# Designing a minibinder for a Limnothrix DUF3349 protein

The target is a DUF3349 domain-containing protein from Limnothrix, and the sequence used here may be one domain of it. Its binding site is mostly helical, mixing nonpolar and aromatic side chains with several glutamates.

Target sequence: MLLPPAIRDYVKAQFPIEQQETVLGILVNYPQDPAATAHTEQVLMAALTLAGGNLGQLKAYVEVAIEDEAELLGWAAAEGMHP

Starting minibinder, 94 residues: SRVSEEARRVVRRIRSPGEAREARIALARVFQRVPRWLRAGGGETTLADLKRDIDVPPDIEELLLKFLDEIEEERARTPEAAQEIFGAFANLLL

Predicted complex (target, then binder):
């Protein structure tokens, strides 16, 4: 699906150019609930922010979110991250 | 380096997709705290705090402890290099 501008802009700013297609692919393939699009965007931005431009960390945080979105959001909140 | 060679051995031991996923999730729980440890002017999270709260399989724990020690040594010399080493380790393990 289409990713919001905020997510695309973050990926362009924070990840090496050679990794950006891979990063966008991970995010586009994230399981989505059409009734909860804003929540999904919040979760993806939290995972991106926690990863800080590191692809390996992003992969792991996306896996955490797939199992328990509340856990990932809790980590972002504890770090003071409000994407 | 010795940590890089040991990391390859630990990775080879992960045999099933489920075991690999659980290991990555366990590592993620540690890794998400590292920025607070490495942050300049810190004090919110120490290396001792990270080590106390590690809950990962024993072979991964041994490797993780060695890598955290390496990061701490490098931080004392070159803080920027510690961030790069952390990123490289995360990419190797995850």
């Amino acid at each position: 699906m289409l990713l919001p501008p905020a997510i695309r802009d973050y990926v362009k700013a924070q990840f090496p150019i050679e990794q950006q297609e891979t990063v966008l692919g991970i995010l586009v393939n994230y399981p989505q609930d059409p009734a909860a699009t804003a929540h999904t965007e919040q979760v993806l931005m939290a995972a991106l922010t926690l990863a800080g431009g590191n692809l390996g960390q992003l992969k792991a945080y996306v896996e955490v979110a797939i199992e328990d979105e509340a856990e990932l959001l809790g980590w972002a909140a504890a770090e003071g991250m409000h994407p | 380096s010795r940590v890089s060679e040991e990391a390859r051995r630990v990775v080879r031991r992960i045999r099933s997709p489920g075991e690999a996923r659980e290991a990555r999730i366990a590592l993620a729980r540690v890794f998400q705290r590292v920025p607070r440890w490495l942050r300049a002017g810190g004090g919110e999270t120490t290396l001792a705090d990270l080590k106390r709260d590690i809950d990962v399989p024993p072979d991964i724990e041994e490797l993780l402890l060695k890598f955290l020690d390496e990061i701490e040594e490098e931080r004392a010399r070159t803080p920027e290099a510690a961030q790069e080493i952390f990123g490289a380790f995360a990419n190797l393990l995850l």

None of these binders has been made or tested, so all structures and effects on binding are predictions. The binder faces the target with its helices 2 and 5. Each round makes a change to the working design, meaning the best binder so far, and is judged against it.

## Helix 2 and the end of helix 5

Round 1. What does Arg29→Gln do in binder helix 2?

Result: It is expected to reduce affinity sharply. Arg29 forms a salt bridge with target Glu71 and lies against target Trp75. Glutamine is shorter and uncharged, and the variant cannot be placed reliably on the target.

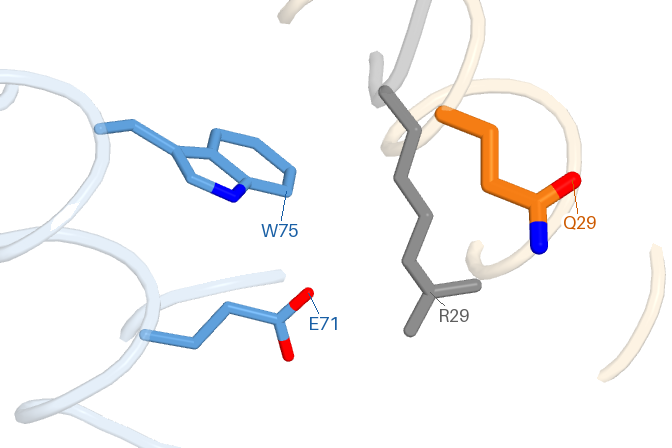
Arg29→Gln near target Glu71 and Trp75, with the old side chain gray, the new one orange and target residues blue. Only one of the repeated predictions is pictured each time, with dashes for its possible hydrogen bonds; the text counts only contacts that most of the models share.

Round 2. How does Gln32→His fare, a turn along the helix?

Result: The variant is expected to be a weaker binder. Histidine still rests against target Tyr61 and Trp75, but the hydrogen bond from this position's backbone to Tyr61 disappears. A new bond from binder Arg36 to the backbone of target Ala78 apparently fails to compensate.

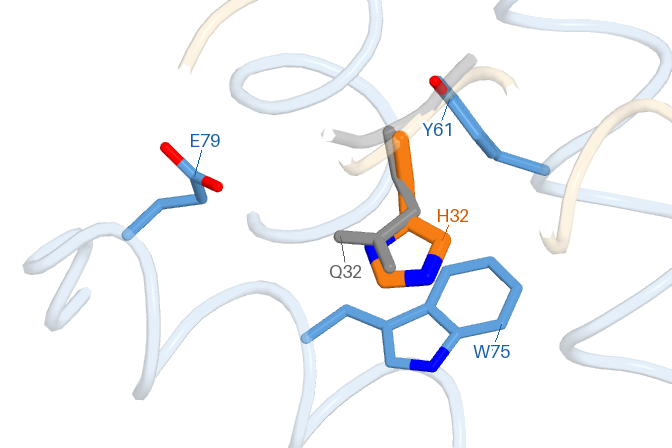
Gln32→His beside target Tyr61, Trp75 and Glu79.

Round 3. What follows from Ile25→Val in helix 2?

Result: This change is expected to reduce affinity. Valine retains isoleucine's contact with target Val64 and adds target Glu63. Being a carbon smaller, it may fill the space less well.

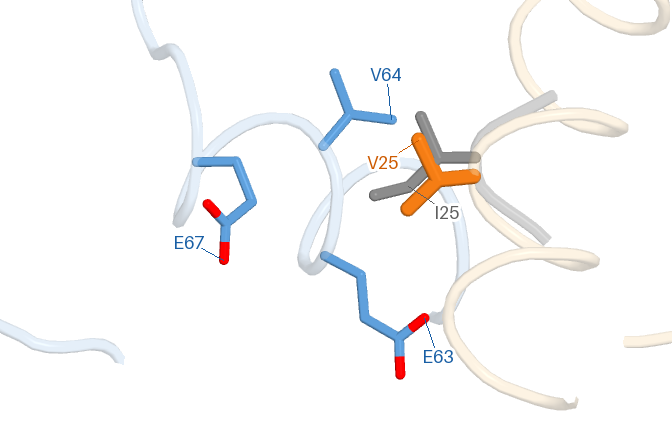
Ile25→Val with target Glu63, Val64 and Glu67.

Round 4. What about Ala90→Gly in helix 5?

Result: A weaker binder is expected. Alanine sits against target Gln57, whereas glycine only grazes target Gly56. Binder Gln32 and Asn91 lose their hydrogen bonds to the target, and binder Leu94 leaves target Ala60. Glycine's flexibility may loosen the helix.

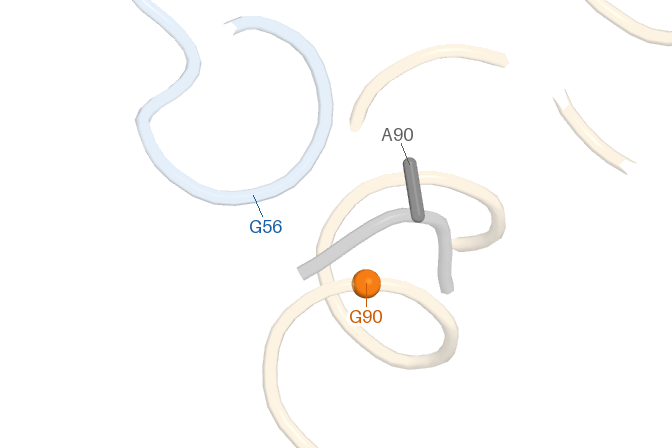
Ala90→Gly near target Gly56, with the old binder overlaid on the new pose.

Round 5. How does Arg29→Asn affect binding?

Result: The variant is expected to be a much weaker binder. No dependable bound arrangement emerges. A short, neutral amide cannot reproduce the salt bridge to target Glu71 and probably covers less of target Trp75.

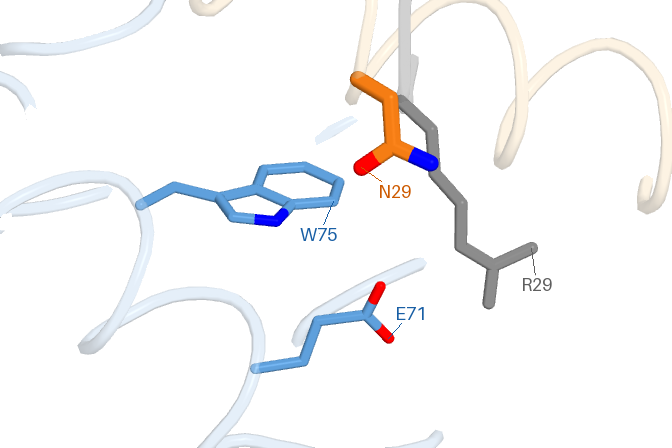
Arg29→Asn near target Glu71 and Trp75, with the variant overlaid on the earlier design's pose.

Round 6. What happens with Arg29→Thr?

Result: It is expected to reduce affinity greatly, and the binder's placement is uncertain. Threonine, like glutamine and asparagine, lacks both the charge that suits target Glu71 and arginine's reach along target Trp75, so these variants cannot separate the two roles.

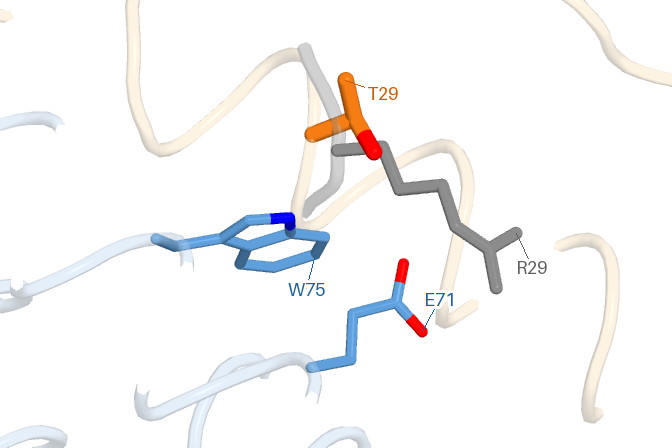
Arg29→Thr beside target Glu71 and Trp75.

## The rim and center of the interface

Round 7. What is the effect of Gln83→Arg in helix 5?

Result: The change is expected to enhance affinity, and it enters the working design. Neither side chain touches the target consistently at this stage, so the contacts do not explain the gain.

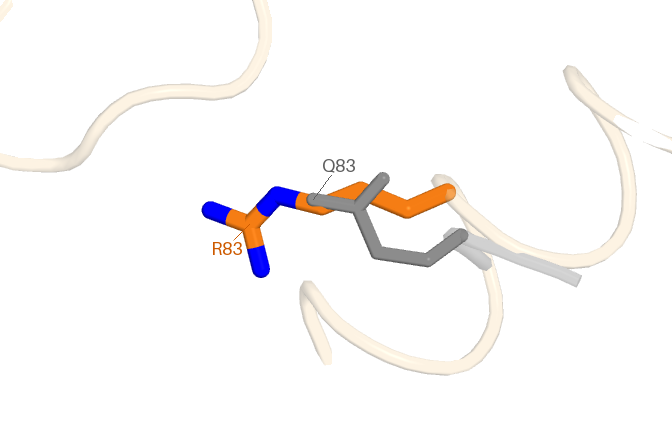
Gln83→Arg, with no target residue close enough to draw.

Round 8. How does Pro35→Arg fare in helix 2?

Result: A much weaker binder is expected. Proline only brushes target Glu79, and arginine merely skims target Leu50, Gln57, Tyr61 and Glu79. Binder Gln32 trades its Tyr61 contacts for a hydrogen bond to Glu79, while binder Arg36 stops resting on that glutamate. The new arginine may disturb its neighbors without gaining a firm hold itself.

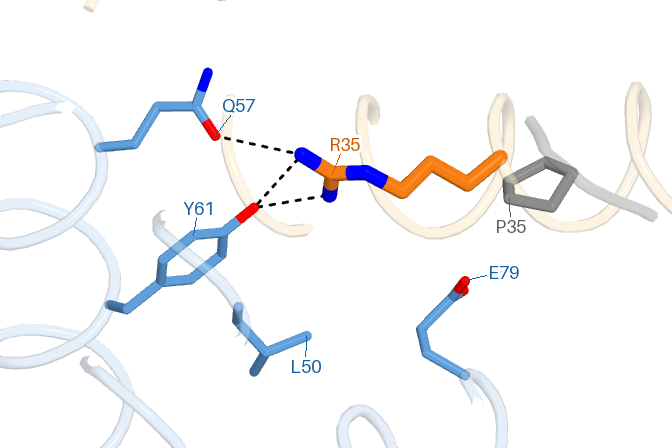
Pro35→Arg among target Leu50, Gln57, Tyr61 and Glu79, with the old binder overlaid on the new pose.

Round 9. What does Gln32→Ile do?

Result: It is expected to reduce affinity substantially. Isoleucine keeps contact with target Tyr61 and Trp75 and adds target Leu50, but its backbone makes no hydrogen bond to Tyr61. Binder Arg36 and Ala90 also lose packing, suggesting that the branched, nonpolar side chain upsets the wider fit.

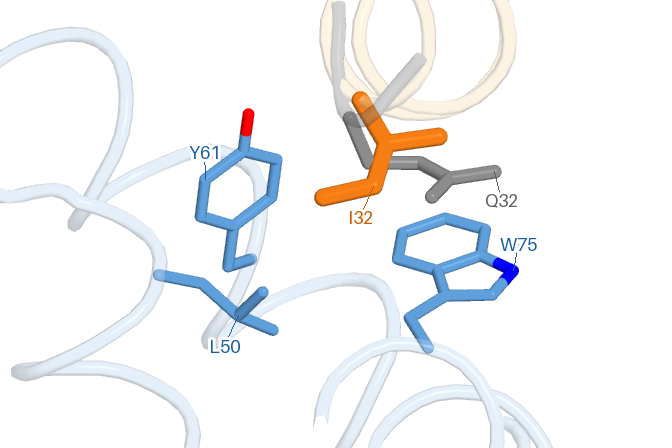
Gln32→Ile with target Leu50, Tyr61 and Trp75.

Round 10. What comes of Gly87→Leu in helix 5?

Result: This variant is expected to be a far weaker binder. The glycine backbone hydrogen-bonds to Asn54 in a target loop, while the leucine variant has no well-defined placement. Such a close approach probably leaves little room for a bulky side chain.

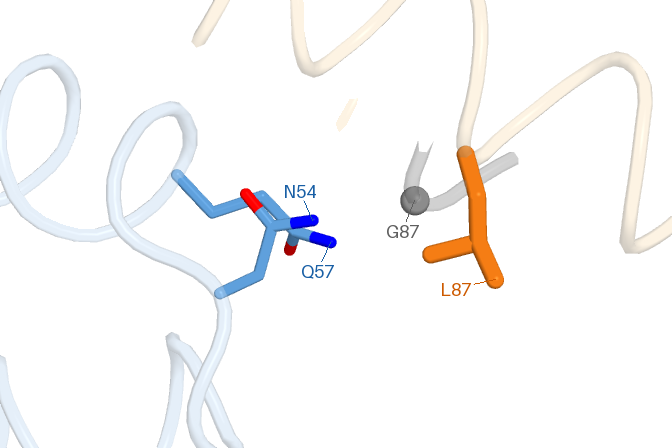
Gly87→Leu near target Asn54 and Gln57.

## Along helix 2

Round 11. How does the binder respond to Arg21→Leu?

Result: The change is expected to reduce affinity sharply. Arg21 lies against target Glu67 and forms a salt bridge with it. With leucine, the complex cannot be modelled with confidence, plausibly because a hydrocarbon side chain offers this acidic patch no charge partner.

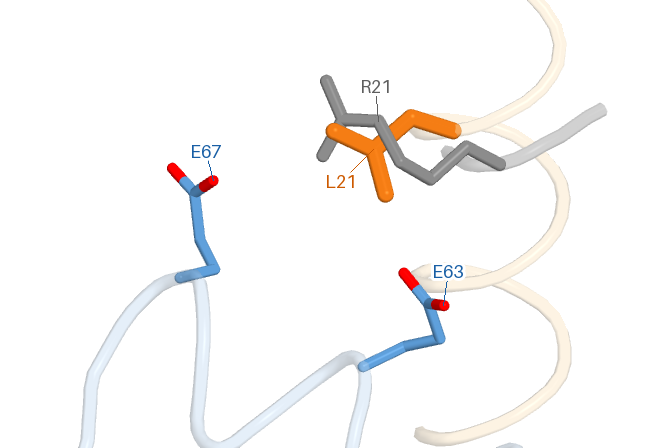
Arg21→Leu beside target Glu63 and Glu67.

Round 12. What difference does Ile25→Leu make?

Result: A much weaker binder is expected. In the working design, isoleucine touches target Val64 and Glu67, whereas leucine meets target Glu63 and Val64. The two are isomers, so together with the valine outcome this suggests a preference for isoleucine's particular shape.

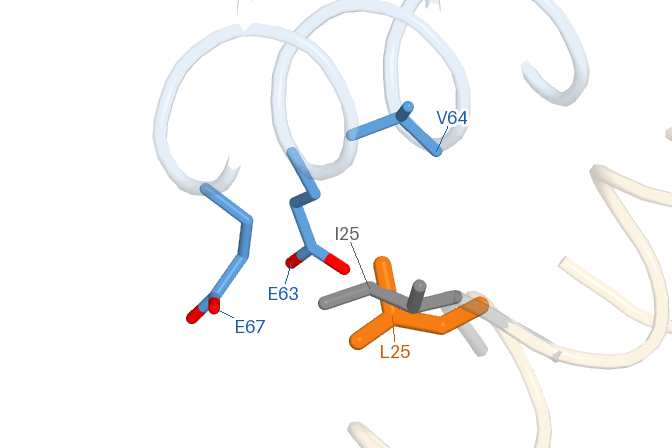
Ile25→Leu with target Glu63, Val64 and Glu67.

Round 13. What happens with Arg39→Lys?

Result: The variant is expected to be a stronger binder and becomes the working design. Lysine gives up arginine's salt bridge to target Glu79 and finds no lasting partner. Binder Gln32 loses its contacts with target Tyr61, and binder Arg36 its packing against Glu79. Meanwhile, binder Arg24 settles against target Ala60 and Lys59, despite the latter's like charge. The fit may shift as a whole, but the contacts give no clear reason for the gain.

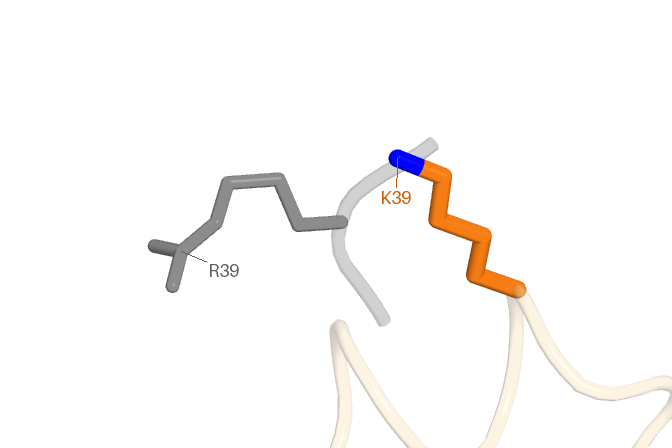
Arg39→Lys, with the old binder overlaid on the new pose and no target residue close enough to draw.

## The binder's tail and the acidic edge

Round 14. What does Leu94→Ala do at the binder's C-terminus?

Result: Affinity is expected to stay about the same, and Leu94 remains. Leucine lies against target Leu55, Gly56 and Lys59, while alanine hardly reaches the latter two. Binder Phe86 also leaves target Ala60. Packing by this terminal loop residue seems to contribute little.

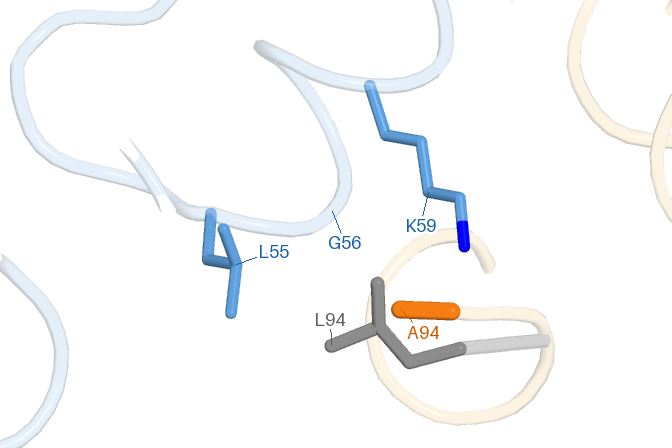
Leu94→Ala near target Leu55, Gly56 and Lys59.

Round 15. How does Pro35→Arg fare in the current working design?

Result: This time it is expected to enhance affinity, and it is carried forward. Where proline has no stable contact, arginine rests on target Glu79 and forms a salt bridge, although binder Phe86 loses touch with target Ala60. The only sequence difference from round 8 is Arg39→Lys, which may have freed Glu79 for a new partner.

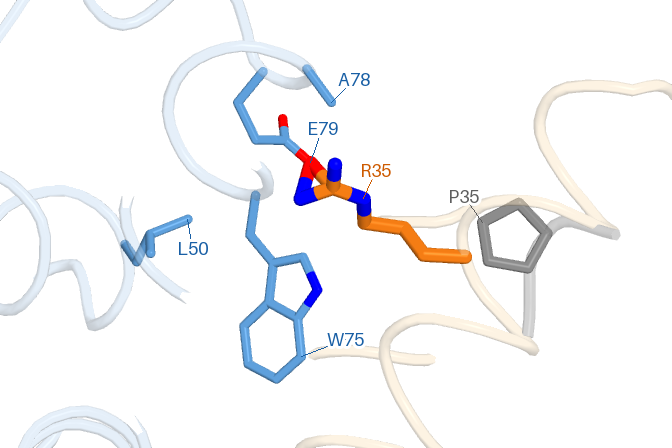
Pro35→Arg among target Leu50, Trp75, Ala78 and Glu79.

Round 16. What follows from Asn91→Ser in helix 5?

Result: An about equally strong binder is expected, so Asn91 stays. Its hydrogen bond to the backbone of target Gly56 gives way to glancing contact with target Asn54 and Gly56, while binder Phe86 regains target Ala60. Either the bond matters little or the packing offsets its loss.

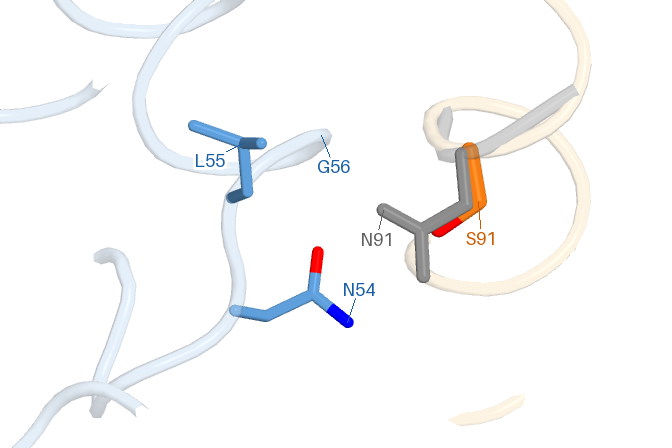
Asn91→Ser beside target Asn54, Leu55 and Gly56.

## The contact face of helix 2

Round 17. What is the effect of Gln32→Arg?

Result: It is expected to reduce affinity greatly. Arginine stays against target Trp75 but lacks glutamine's hydrogen bond to target Tyr61, present in this working design. Binder Ala28 and Phe31 gain packing, yet binder Arg24 leaves target Ala60 and binder Arg29 loses a salt bridge to target Glu67. The longer side chain may displace the helix.

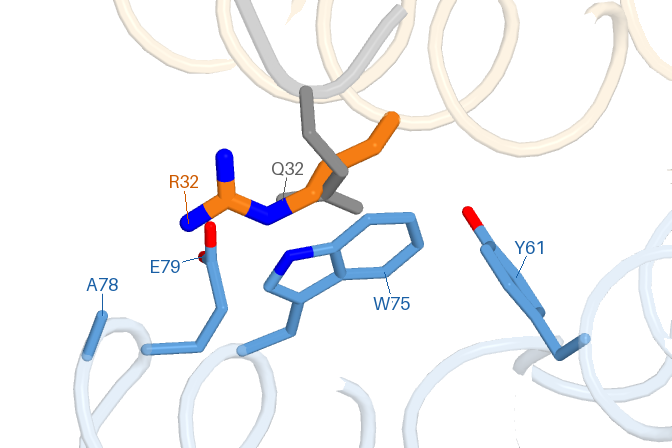
Gln32→Arg with target Tyr61, Trp75, Ala78 and Glu79.

Round 18. How does Arg24→Glu affect binding?

Result: The variant is expected to be a far weaker binder. Arginine lies along target Lys59, Ala60 and Glu63, forming a salt bridge with Glu63. Glutamate keeps only the Ala60 packing and brings negative charge near Glu63. That reversal probably outweighs a new salt bridge from binder Arg21 to Glu63 and a hydrogen bond from binder Arg35 to target Tyr61.

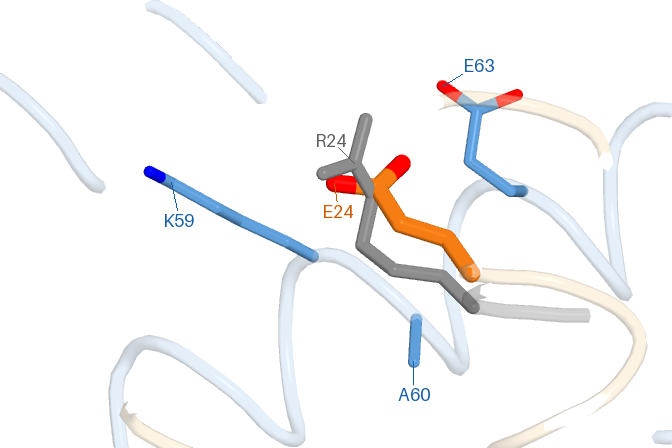
Arg24→Glu near target Lys59, Ala60 and Glu63.

## The whole interface

The best design carries Pro35→Arg/Arg39→Lys/Gln83→Arg. It is expected to be a much stronger binder than the starting design, and its interface is predicted with confidence.

Final sequence: SRVSEEARRVVRRIRSPGEAREARIALARVFQRVRRWLKAGGGETTLADLKRDIDVPPDIEELLLKFLDEIEEERARTPEAAREIFGAFANLLL

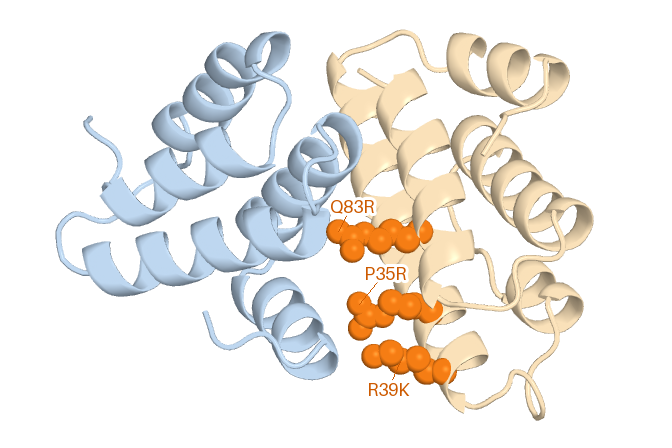
The final complex, with the target pale blue, the binder pale orange and side chains that differ from the start as orange spheres.

The predictions favor arginines along binder helix 2, facing the target's glutamates. In the final complex, Arg24 pairs with target Glu63, Arg29 with target Glu67 and Glu71, and Arg35 with target Glu79, while Arg21 rests against Glu63. Placement appears to matter more than total charge, since Arg35 helps with lysine at binder position 39 but hurts with arginine there.

Between these charges, the favored binder has Ile25 against target Val64 and Gln32 beside target Tyr61 and Trp75. Every replacement of Gln32 loses the Tyr61 hydrogen bond, though round 13 improves without it, so shape probably counts too. On helix 5, the predictions prefer small Gly87 and Ala90, along with Arg83, which in the final model hydrogen-bonds to target Gln57 and the backbones of target Leu50 and Ala51. Binder positions 91 and 94 tolerate the smaller side chains tried.

The predictions argue against neutral replacements at binder positions 21 and 29, negative charge at 24, reshaping Ile25 or Gln32, bulk at 87 and glycine at 90.